Designing a minibinder for a DUF3368 protein

The target was a DUF3368 domain-containing protein from the DPANN group: MSKESAAINASPLIYLAKAEELGTLGEIFEKVYVPFPVYEETQRKGGSLDAWKIRSADFLQITDLDSSEEKLMNDIAYHYNLGEGESAVISICKSRGIDYALLADIDAIRRAKSLGVSVLEPVDIGKIAYANSAGKYYNYLIKLSTSAGYHPEKIEKELKKLRV

The starting minibinder was: DKKMAKEIGEILSKGAKELKEKGAEALDEIAEKSGKEIVKKIPGKSEKSVLIAIAKLGNDDEEIDDISLAVIPAVSKIREELAQNSN

In silico complex, binder last:
């Protein structure tokens, strides 16, 4: 496990739950912050099994934003036309010094980087966790693709790198 | 850690330049060399922290991304070998 901290948005959580790789995230990070709006979204948008997996993950720390963090979140959402969850993640990363934002949306990733927030994506989780086995990383990518429906172009780019 | 990320970034950028000069055939050799340099220069850091930094730097830079997937397993393998030989 790593000493670095992370905050995660709803879509990466749901992607990892659907791929049955949510526990893999907990092997990398001792704890991962989940803003309450993000948690709510996962319970609303996730299938009942995926929502249950997320509720059951003890390394996920559900957190409320304070008033200053809510103000920053609202400013980010307005200026960059980002969703509530994405803006909440970026807000707590900036206000709390959380090391990484775990994001899956291309626009949100770009905006987080432009605001000085370091970003990891669902494919990066597999790269780190399965560093010792190209076969296990391949299987991770296949599950992320077929079970979760993760971005086909990103999956193809990663599979291309594994052709050795 | 900003110092660790900077040192890793410099090593990976050098490797990415070398890959561009030598071509795809040199990828494994460059990745092993870069991985050894990373492990040597960043003692006492956890493997996970180092791998996270490499993945993040690849996320930020397409040239680094070209070698990052090969460097990650090289670092992990080198650290595993050092752990087995330490007494």
């Amino acid at each position: 496990m790593s000493k670095e901290s992370a905050a995660i948005n709803a879509s990466p959580l749901i992607y990892l739950a659907k791929a049955e790789e949510l526990g893999t995230l907990g092997e990398i990070f001792e704890k991962v912050y989940v803003p309450f709006p993000v948690y709510e979204e996962t319970q609303r948008k996730g299938g009942s099994l995926d929502a249950w997996k997320i509720r059951s993950a003890d390394f996920l720390q559900i957190t409320d934003l304070d008033s200053s963090e809510e103000k920053l979140m609202n400013d980010i959402a307005y200026h960059y036309n980002l969703g509530e969850g994405e803006s909440a993640v970026i807000s707590i990363c900036k206000s709390r010094g959380i090391d990484y934002a775990l994001l899956a949306d291309i626009d949100a990733i770009r905006r987080a980087k432009s605001l000085g927030v370091s970003v990891l994506e669902p494919v990066d989780i597999g790269k780190i966790a399965y560093a010792n086995s190209a076969g296990k990383y391949y299987n991770y990518l296949i599950k992320l693709s077929t079970s979760a429906g993760y971005h086909p172009e990103k999956i193809e780019k990663e599979l291309k790198k594994l052709r050795v | 850690d900003k110092k660790m990320a900077k040192e890793i970034g410099e090593i990976l950028s050098k490797g990415a330049k070398e890959l561009k000069e030598k071509g795809a055939e040199a990828l494994d050799e460059i990745a092993e060399k870069s991985g050894k340099e990373i492990v040597k220069k960043i003692p006492g850091k956890s493997e996970k922290s180092v791998l996270i930094a490499i993945a993040k730097l690849g996320n930020d830079d397409e040239e680094i991304d070209d070698i990052s997937l090969a460097v990650i397993p090289a670092v992990s393998k080198i650290r595993e070998e050092l752990a087995q030989n330490s007494n």

All the structures and changes in binding came from computation, not from measurement.

1. The starting binder served as the baseline, and the first design put asparagine in place of its Asp60 and methionine in place of its Leu69. This variant was predicted to bind far less avidly. Asp60, on helix 3, had formed a salt bridge with target Lys113, while Leu69, on helix 4, had rested against target Lys127, Tyr137, Lys161 and Leu162. The variant could not be placed reliably, and either the lost charge or the reshaped hydrophobic side chain might have been responsible.

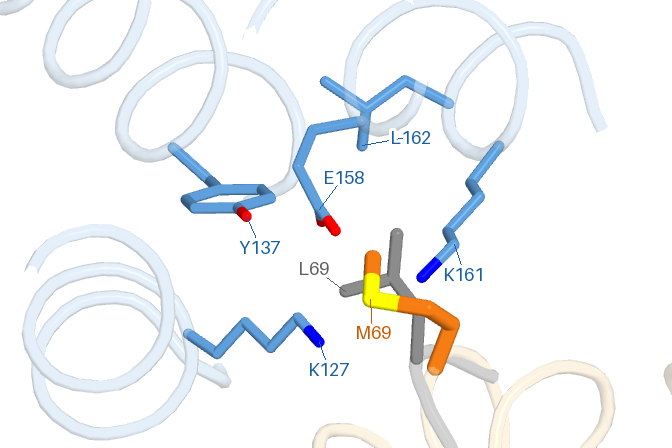
Methionine (new, orange) in place of binder Leu69 (old, gray), with target residues in blue, including Lys127, Tyr137, Lys161 and Leu162. Dashes in these pictures mark polar contacts in a single prediction; the text goes by what most predictions agree on, which may be fewer bonds.

2. Edited to carry alanine in place of Lys48 and glutamine in place of Glu80, the binder was expected to hold the target far less strongly. Lys48 had leaned on target Ser2, whereas Glu80 had no regular partner. No dependable complex emerged, and those sparse contacts did little to explain so large a loss.

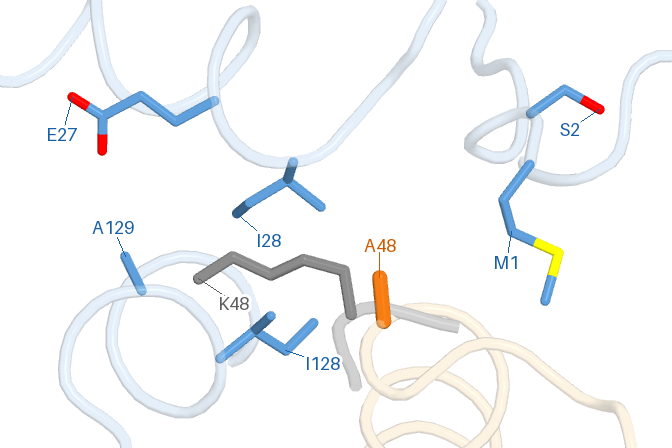
Alanine in place of binder Lys48, with target Ser2, Glu27, Ile28 and Ile128.

3. When methionine in place of Ile52 and proline in place of Ala55 were introduced into the binder, the modelled complex was far weaker, and its geometry uncertain. Ile52 had nestled among target Ile28, Phe29, Tyr100 and Ile128, and Ala55 had lain against target Asp124 and Ile128. Proline lacks the backbone hydrogen that a helix relies on and may have distorted helix 3, although its effect was not separated from the methionine's.

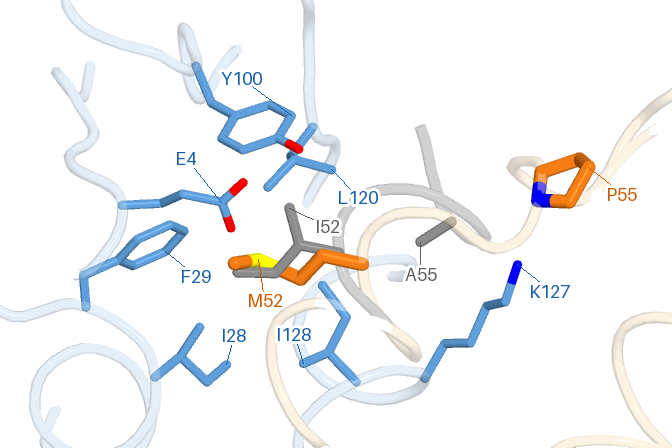
Methionine in place of binder Ile52 and proline in place of Ala55, with target Ile28, Phe29, Tyr100 and Ile128.

4. Next came tyrosine in place of binder Lys56 and leucine in place of Asn59. The computed verdict was a large loss. Lys56 had lain along target Tyr100 and Ser118, and Asn59 had hydrogen-bonded to target Lys113, Glu121 and Asp124. A leucine side chain cannot make such bonds, which offered one explanation, but with paired mutations and no trustworthy structure the cause stayed open.

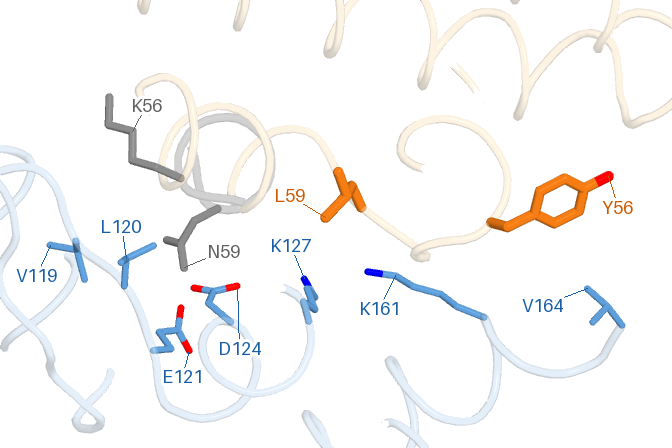
Tyrosine in place of binder Lys56 and leucine in place of Asn59, overlaid on the baseline pose, with target Val119, Leu120, Glu121 and Asp124.

5. The binder with phenylalanine in place of Asn59 and aspartate in place of Glu62 was predicted to bind far less avidly than the baseline. It found no convincing position on the target. The aromatic ring could not reproduce the side-chain hydrogen bonds of Asn59, and the shorter acid may have struggled to keep the salt bridge from Glu62 to target Lys157. Either could have mattered.

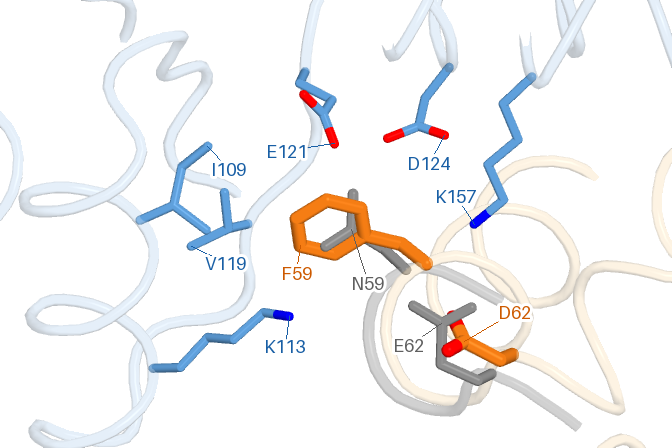
Phenylalanine in place of binder Asn59 and aspartate in place of Glu62, with target Lys113, Glu121, Asp124 and Lys157.

6. Given alanine in place of Leu51 and glutamate in place of Ala55, the binder was expected to bind far less strongly. Leu51 had only grazed target Ile128 and Ala131, while Ala55 had sat directly against target Asp124 and Ile128. A larger, negative side chain there could have been both crowded and repelled, but the new arrangement was unresolved and neither mutation was tested alone.

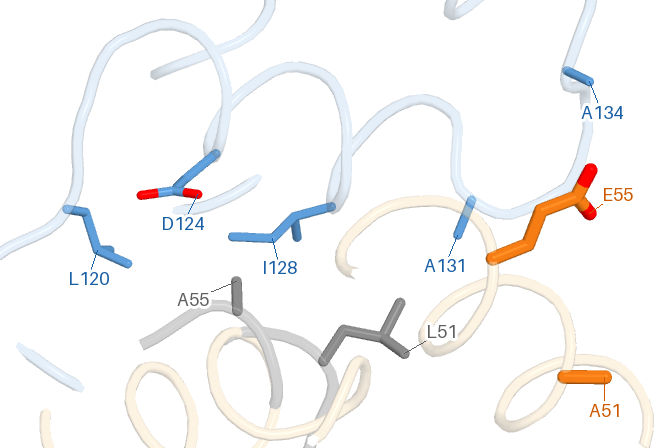
Alanine in place of binder Leu51 and glutamate in place of Ala55, overlaid on the baseline pose, with target Asp124, Ile128 and Ala131.

7. When leucine was introduced in place of binder Asp60, the predicted complex was far weaker, with no well-defined binding mode. This time a single mutation accounted for the result. Leucine has no charge to offer target Lys113, so the loss suggested that the aspartate's salt bridge helped to hold helix 3 on the target.

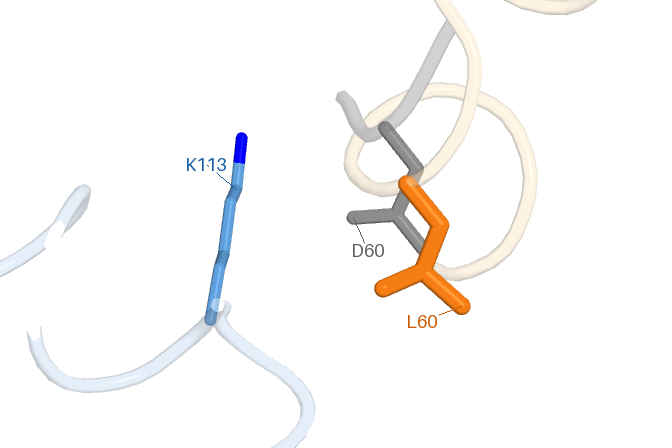
Leucine in place of binder Asp60, with target Lys113.

8. Glutamate in place of binder Ile52 was also assessed alone, and the predicted verdict was a large loss. No reliable new contacts could be read, but the old ones suggested a reason. Target Ile28, Phe29, Tyr100 and Ile128 formed a largely hydrophobic patch, where a carboxylate would have had to shed water with little compensation.

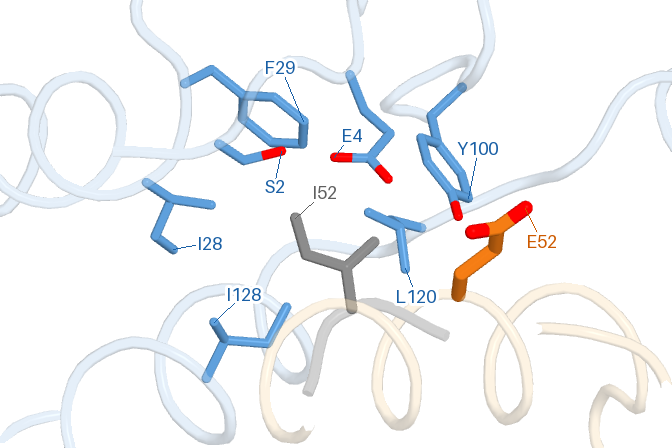
Glutamate in place of binder Ile52, overlaid on the baseline pose, with target Ile28, Phe29, Tyr100 and Ile128.

9. The variant with aspartate in place of binder Glu80 was predicted to bind more avidly than the baseline. The glutamate, on helix 4, had made no lasting contact, whereas the shorter aspartate kept the charge and just brushed target Asn132. Elsewhere, binder Lys48 settled against target Ile28. These modest changes did not clearly explain the gain. The design became the baseline, and Asp80 was carried forward.

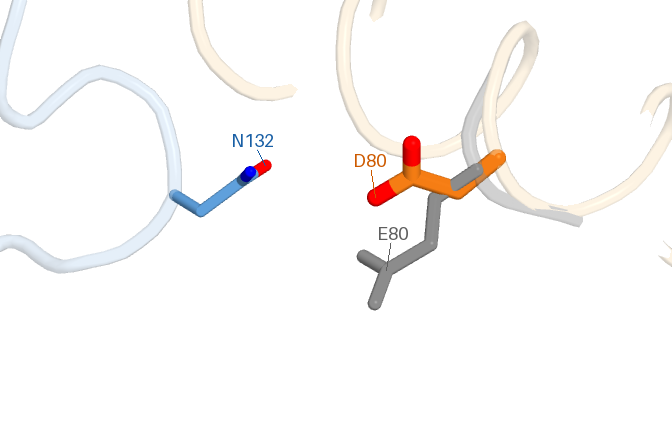
Aspartate in place of binder Glu80, with target Asn132.

10. With glutamine in place of Asn59 and glutamate in place of Asp65, the binder was expected to bind far less strongly than the new baseline. Asn59 had supplied its hydrogen-bond network, and Asp65, on helix 4, had formed salt bridges with target Lys127, Lys157 and Lys161, close to the like-charged target Glu158. Each mutation kept the functional group and added a methylene, yet no credible complex resulted. Length therefore seemed to matter at one or both positions.

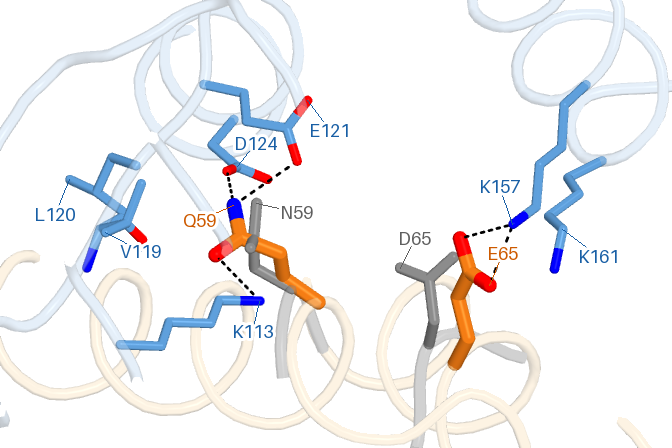
Glutamine in place of binder Asn59 and glutamate in place of Asp65, with target Lys113, Glu121, Asp124, Lys157 and Lys161.

11. When phenylalanine in place of Lys56 and lysine in place of Gln84 were introduced into the binder, the modelled complex was far weaker. The phenylalanine lay against target Tyr100 and Ser118, as Lys56 had, and position 84 had no consistent partner before or after. Binder Asn59 gained a hydrogen bond to the backbone of target Val119 but lost one to target Lys113, and binder Glu62 lost its bridge to target Lys157. Keeping the local packing was apparently not enough when polar contacts shifted elsewhere, though either mutation could have caused that.

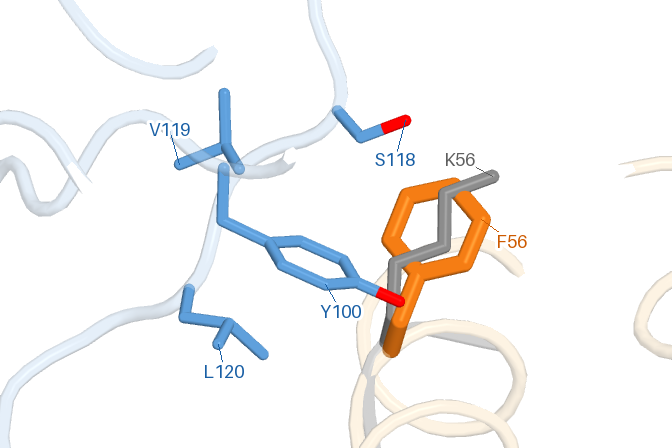
Phenylalanine in place of binder Lys56, with target Tyr100, Ser118, Val119 and Leu120.

12. Glutamate in place of binder Asp65 was then assessed by itself. The computed verdict was a large loss, and the binder's placement was uncertain. Since the charge was unchanged, the likely issue was geometry: aspartate seemed to have a suitable reach for target Lys127, Lys157 and Lys161 together. This mutation could thus have been enough to explain design 10, leaving the effect of glutamine at binder position 59 unknown.

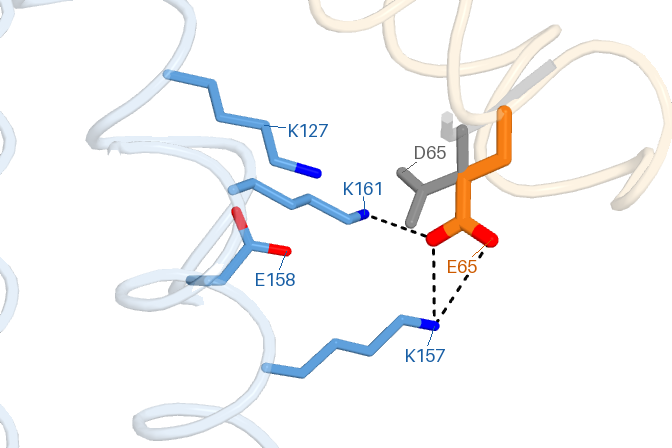
Glutamate in place of binder Asp65, with target Lys127, Lys157, Glu158 and Lys161.

13. The binder carrying valine in place of Ser46 and serine in place of Asp60 was predicted to bind far less avidly than the baseline. Ser46, in a loop, had only skimmed target Ser2, while Asp60 had paired with target Lys113. The variant gave no dependable structure. The valine might have contributed, but asparagine, leucine and now serine at position 60 had all accompanied large losses, consistent with a need for the negative charge.

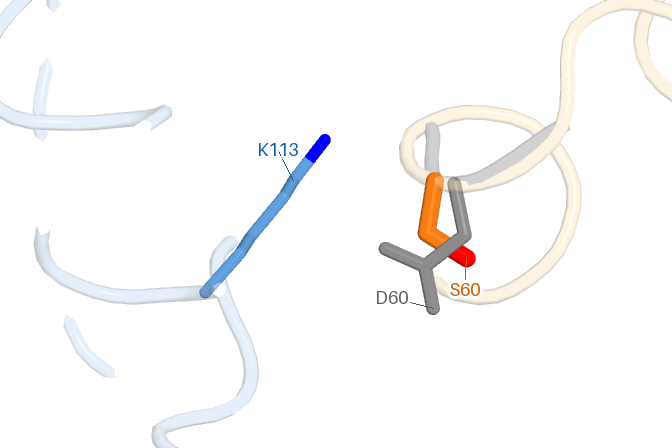
Serine in place of binder Asp60, overlaid on the baseline pose, with target Lys113.

14. Edited to have serine in place of Asp1 and glutamate in place of Asp65, the binder was expected to bind far less strongly. Position 1, previously without a stable partner, made only glancing contact with target Glu4. Glu65 kept the bridges to target Lys157 and Lys161 and pressed against the latter, but it lost target Lys127 and remained near target Glu158.
Binder Asn59 also lost hydrogen bonds to target Lys113 and Glu121, and binder Glu62 lost its bridge to target Lys157. New packing, of binder Leu51 on target Ile128 and binder Ser76 on target Ala131, evidently did not compensate. Taken with design 12, this suggested that the longer acid disturbed polar contacts well beyond its own.

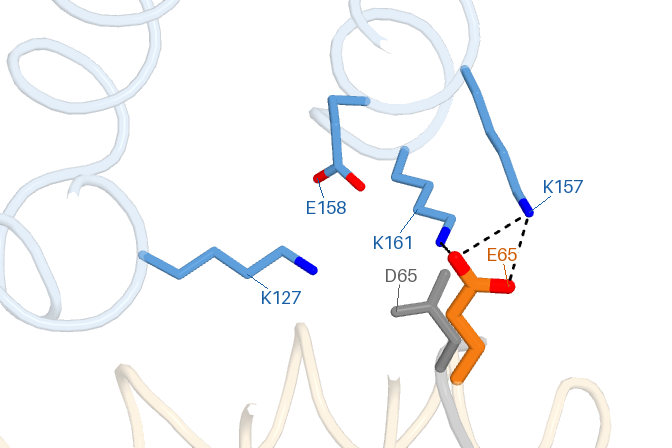
Glutamate in place of binder Asp65, shown among target Lys127, Lys157, Glu158 and Lys161.

15. When histidine in place of Asp65 and tyrosine in place of Pro73 were introduced into the binder, the predicted complex was weaker. His65 gave up the salt bridges, instead lying against target Lys157 and Lys161 and hydrogen-bonding to target Glu158. Where the proline had scarcely reached target Ala131, the tyrosine spread over target Ala131, Ala134 and Leu162.
Binder Asp66 picked up a bridge to target Lys161, binder Asn59 a hydrogen bond to the backbone of target Val119, and binder Ser76 packing with target Ala131. Meanwhile, binder Lys48 and Leu69 lost their packing with target Ile28 and Lys161, respectively, and Asn59 lost its hydrogen bond to target Glu121. The new contacts may have made this loss milder than those with Glu65, but the two mutations could not be disentangled.

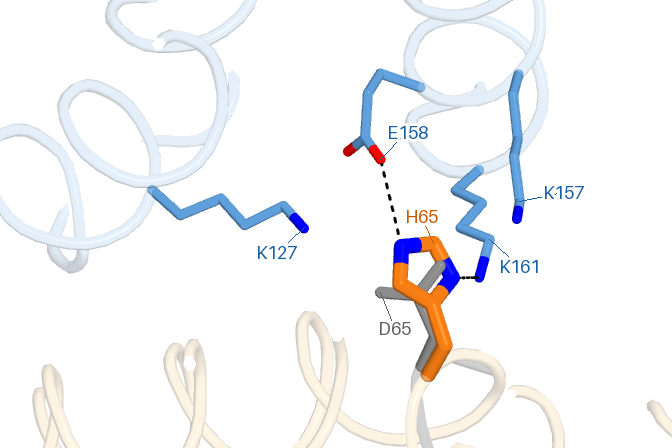
Histidine in place of binder Asp65, with target Lys127, Lys157, Glu158 and Lys161.

16. Lysine was tried in place of binder Leu69, and the predicted verdict was a large loss. The leucine had fitted among target Tyr137, Leu162, Lys127 and Lys161, whereas the variant had no clear docking arrangement. Lysine probably gave up hydrophobic packing while bringing a positive charge close to the target's own lysines.

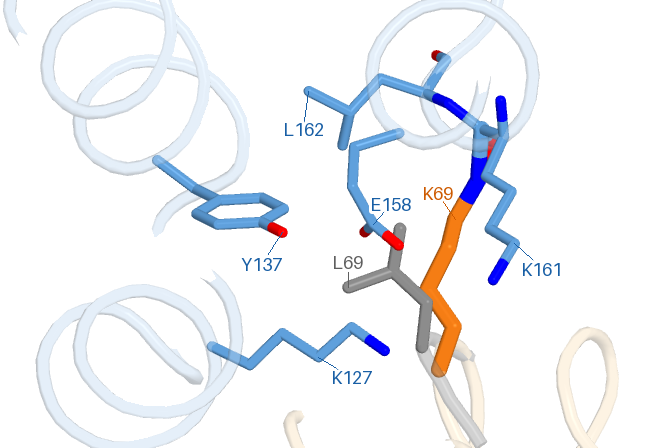
Lysine in place of binder Leu69, with target Lys127, Tyr137, Lys161 and Leu162.

17. The binder with glutamine in place of Pro73 and methionine in place of Arg79 was predicted to bind far more avidly than the baseline. Gln73 lightly touched target Ala131, Ala134 and Leu162, where proline had grazed only Ala131, and position 79 made no persistent contact in either form. Binder Leu51 closed onto target Ile128, and binder Ser76 exchanged its hydrogen bond to target Asn132 for packing against target Ala131.
Those packing gains had also appeared in design 14, so the contacts alone did not explain the improvement. Removing proline may have steadied helix 4, but neither mutation could be credited separately. Both were kept.

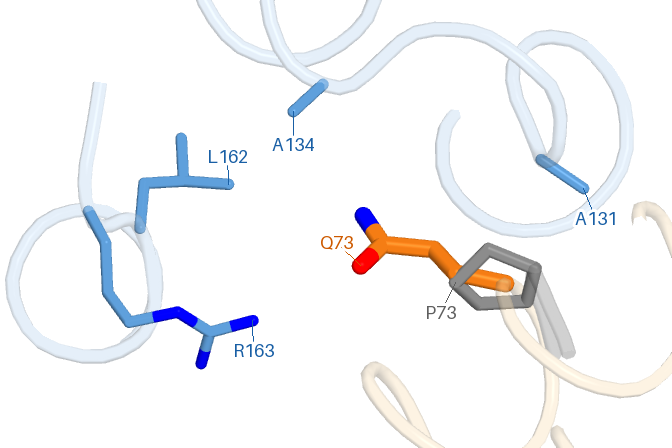
Glutamine in place of binder Pro73, with target Ala131, Ala134, Leu162 and Arg163.

Design 17 was the best overall and was predicted to bind far more strongly than the starting binder. It carried glutamine in place of Pro73, methionine in place of Arg79 and aspartate in place of Glu80.

Its sequence was: DKKMAKEIGEILSKGAKELKEKGAEALDEIAEKSGKEIVKKIPGKSEKSVLIAIAKLGNDDEEIDDISLAVIQAVSKIMDELAQNSN

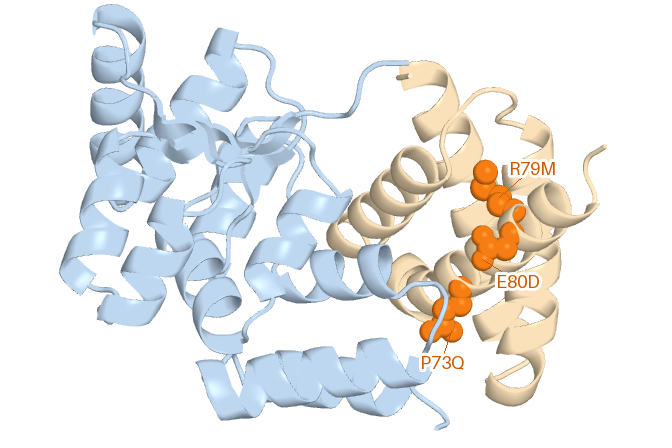
The whole final complex, with the target in pale blue, the binder in pale orange and the side chains that differ from the start as orange spheres.

On binder helix 3, the predictions favored a hydrophobic isoleucine at position 52 for target Ile28, Phe29, Tyr100 and Ile128, and a negative aspartate at 60 for target Lys113. They also favored keeping the binder's small Ala55, its Lys56, and its Asn59, which hydrogen-bonded to target Lys113, Glu121 and Asp124, although that evidence came only from paired mutations.

On binder helix 4, they favored a short acid at 65 for target Lys127, Lys157 and Lys161, with Glu62 retained alongside, and a hydrophobic leucine at 69 against target Tyr137. The changes to avoid were charged side chains at binder positions 52 and 69, neutral ones at 60, and a longer acid at 65. The predicted gains came from leaving that central interface intact and making changes farther along helix 4, at positions 73 and 79 together and at 80, where the binder touched the target lightly or not at all.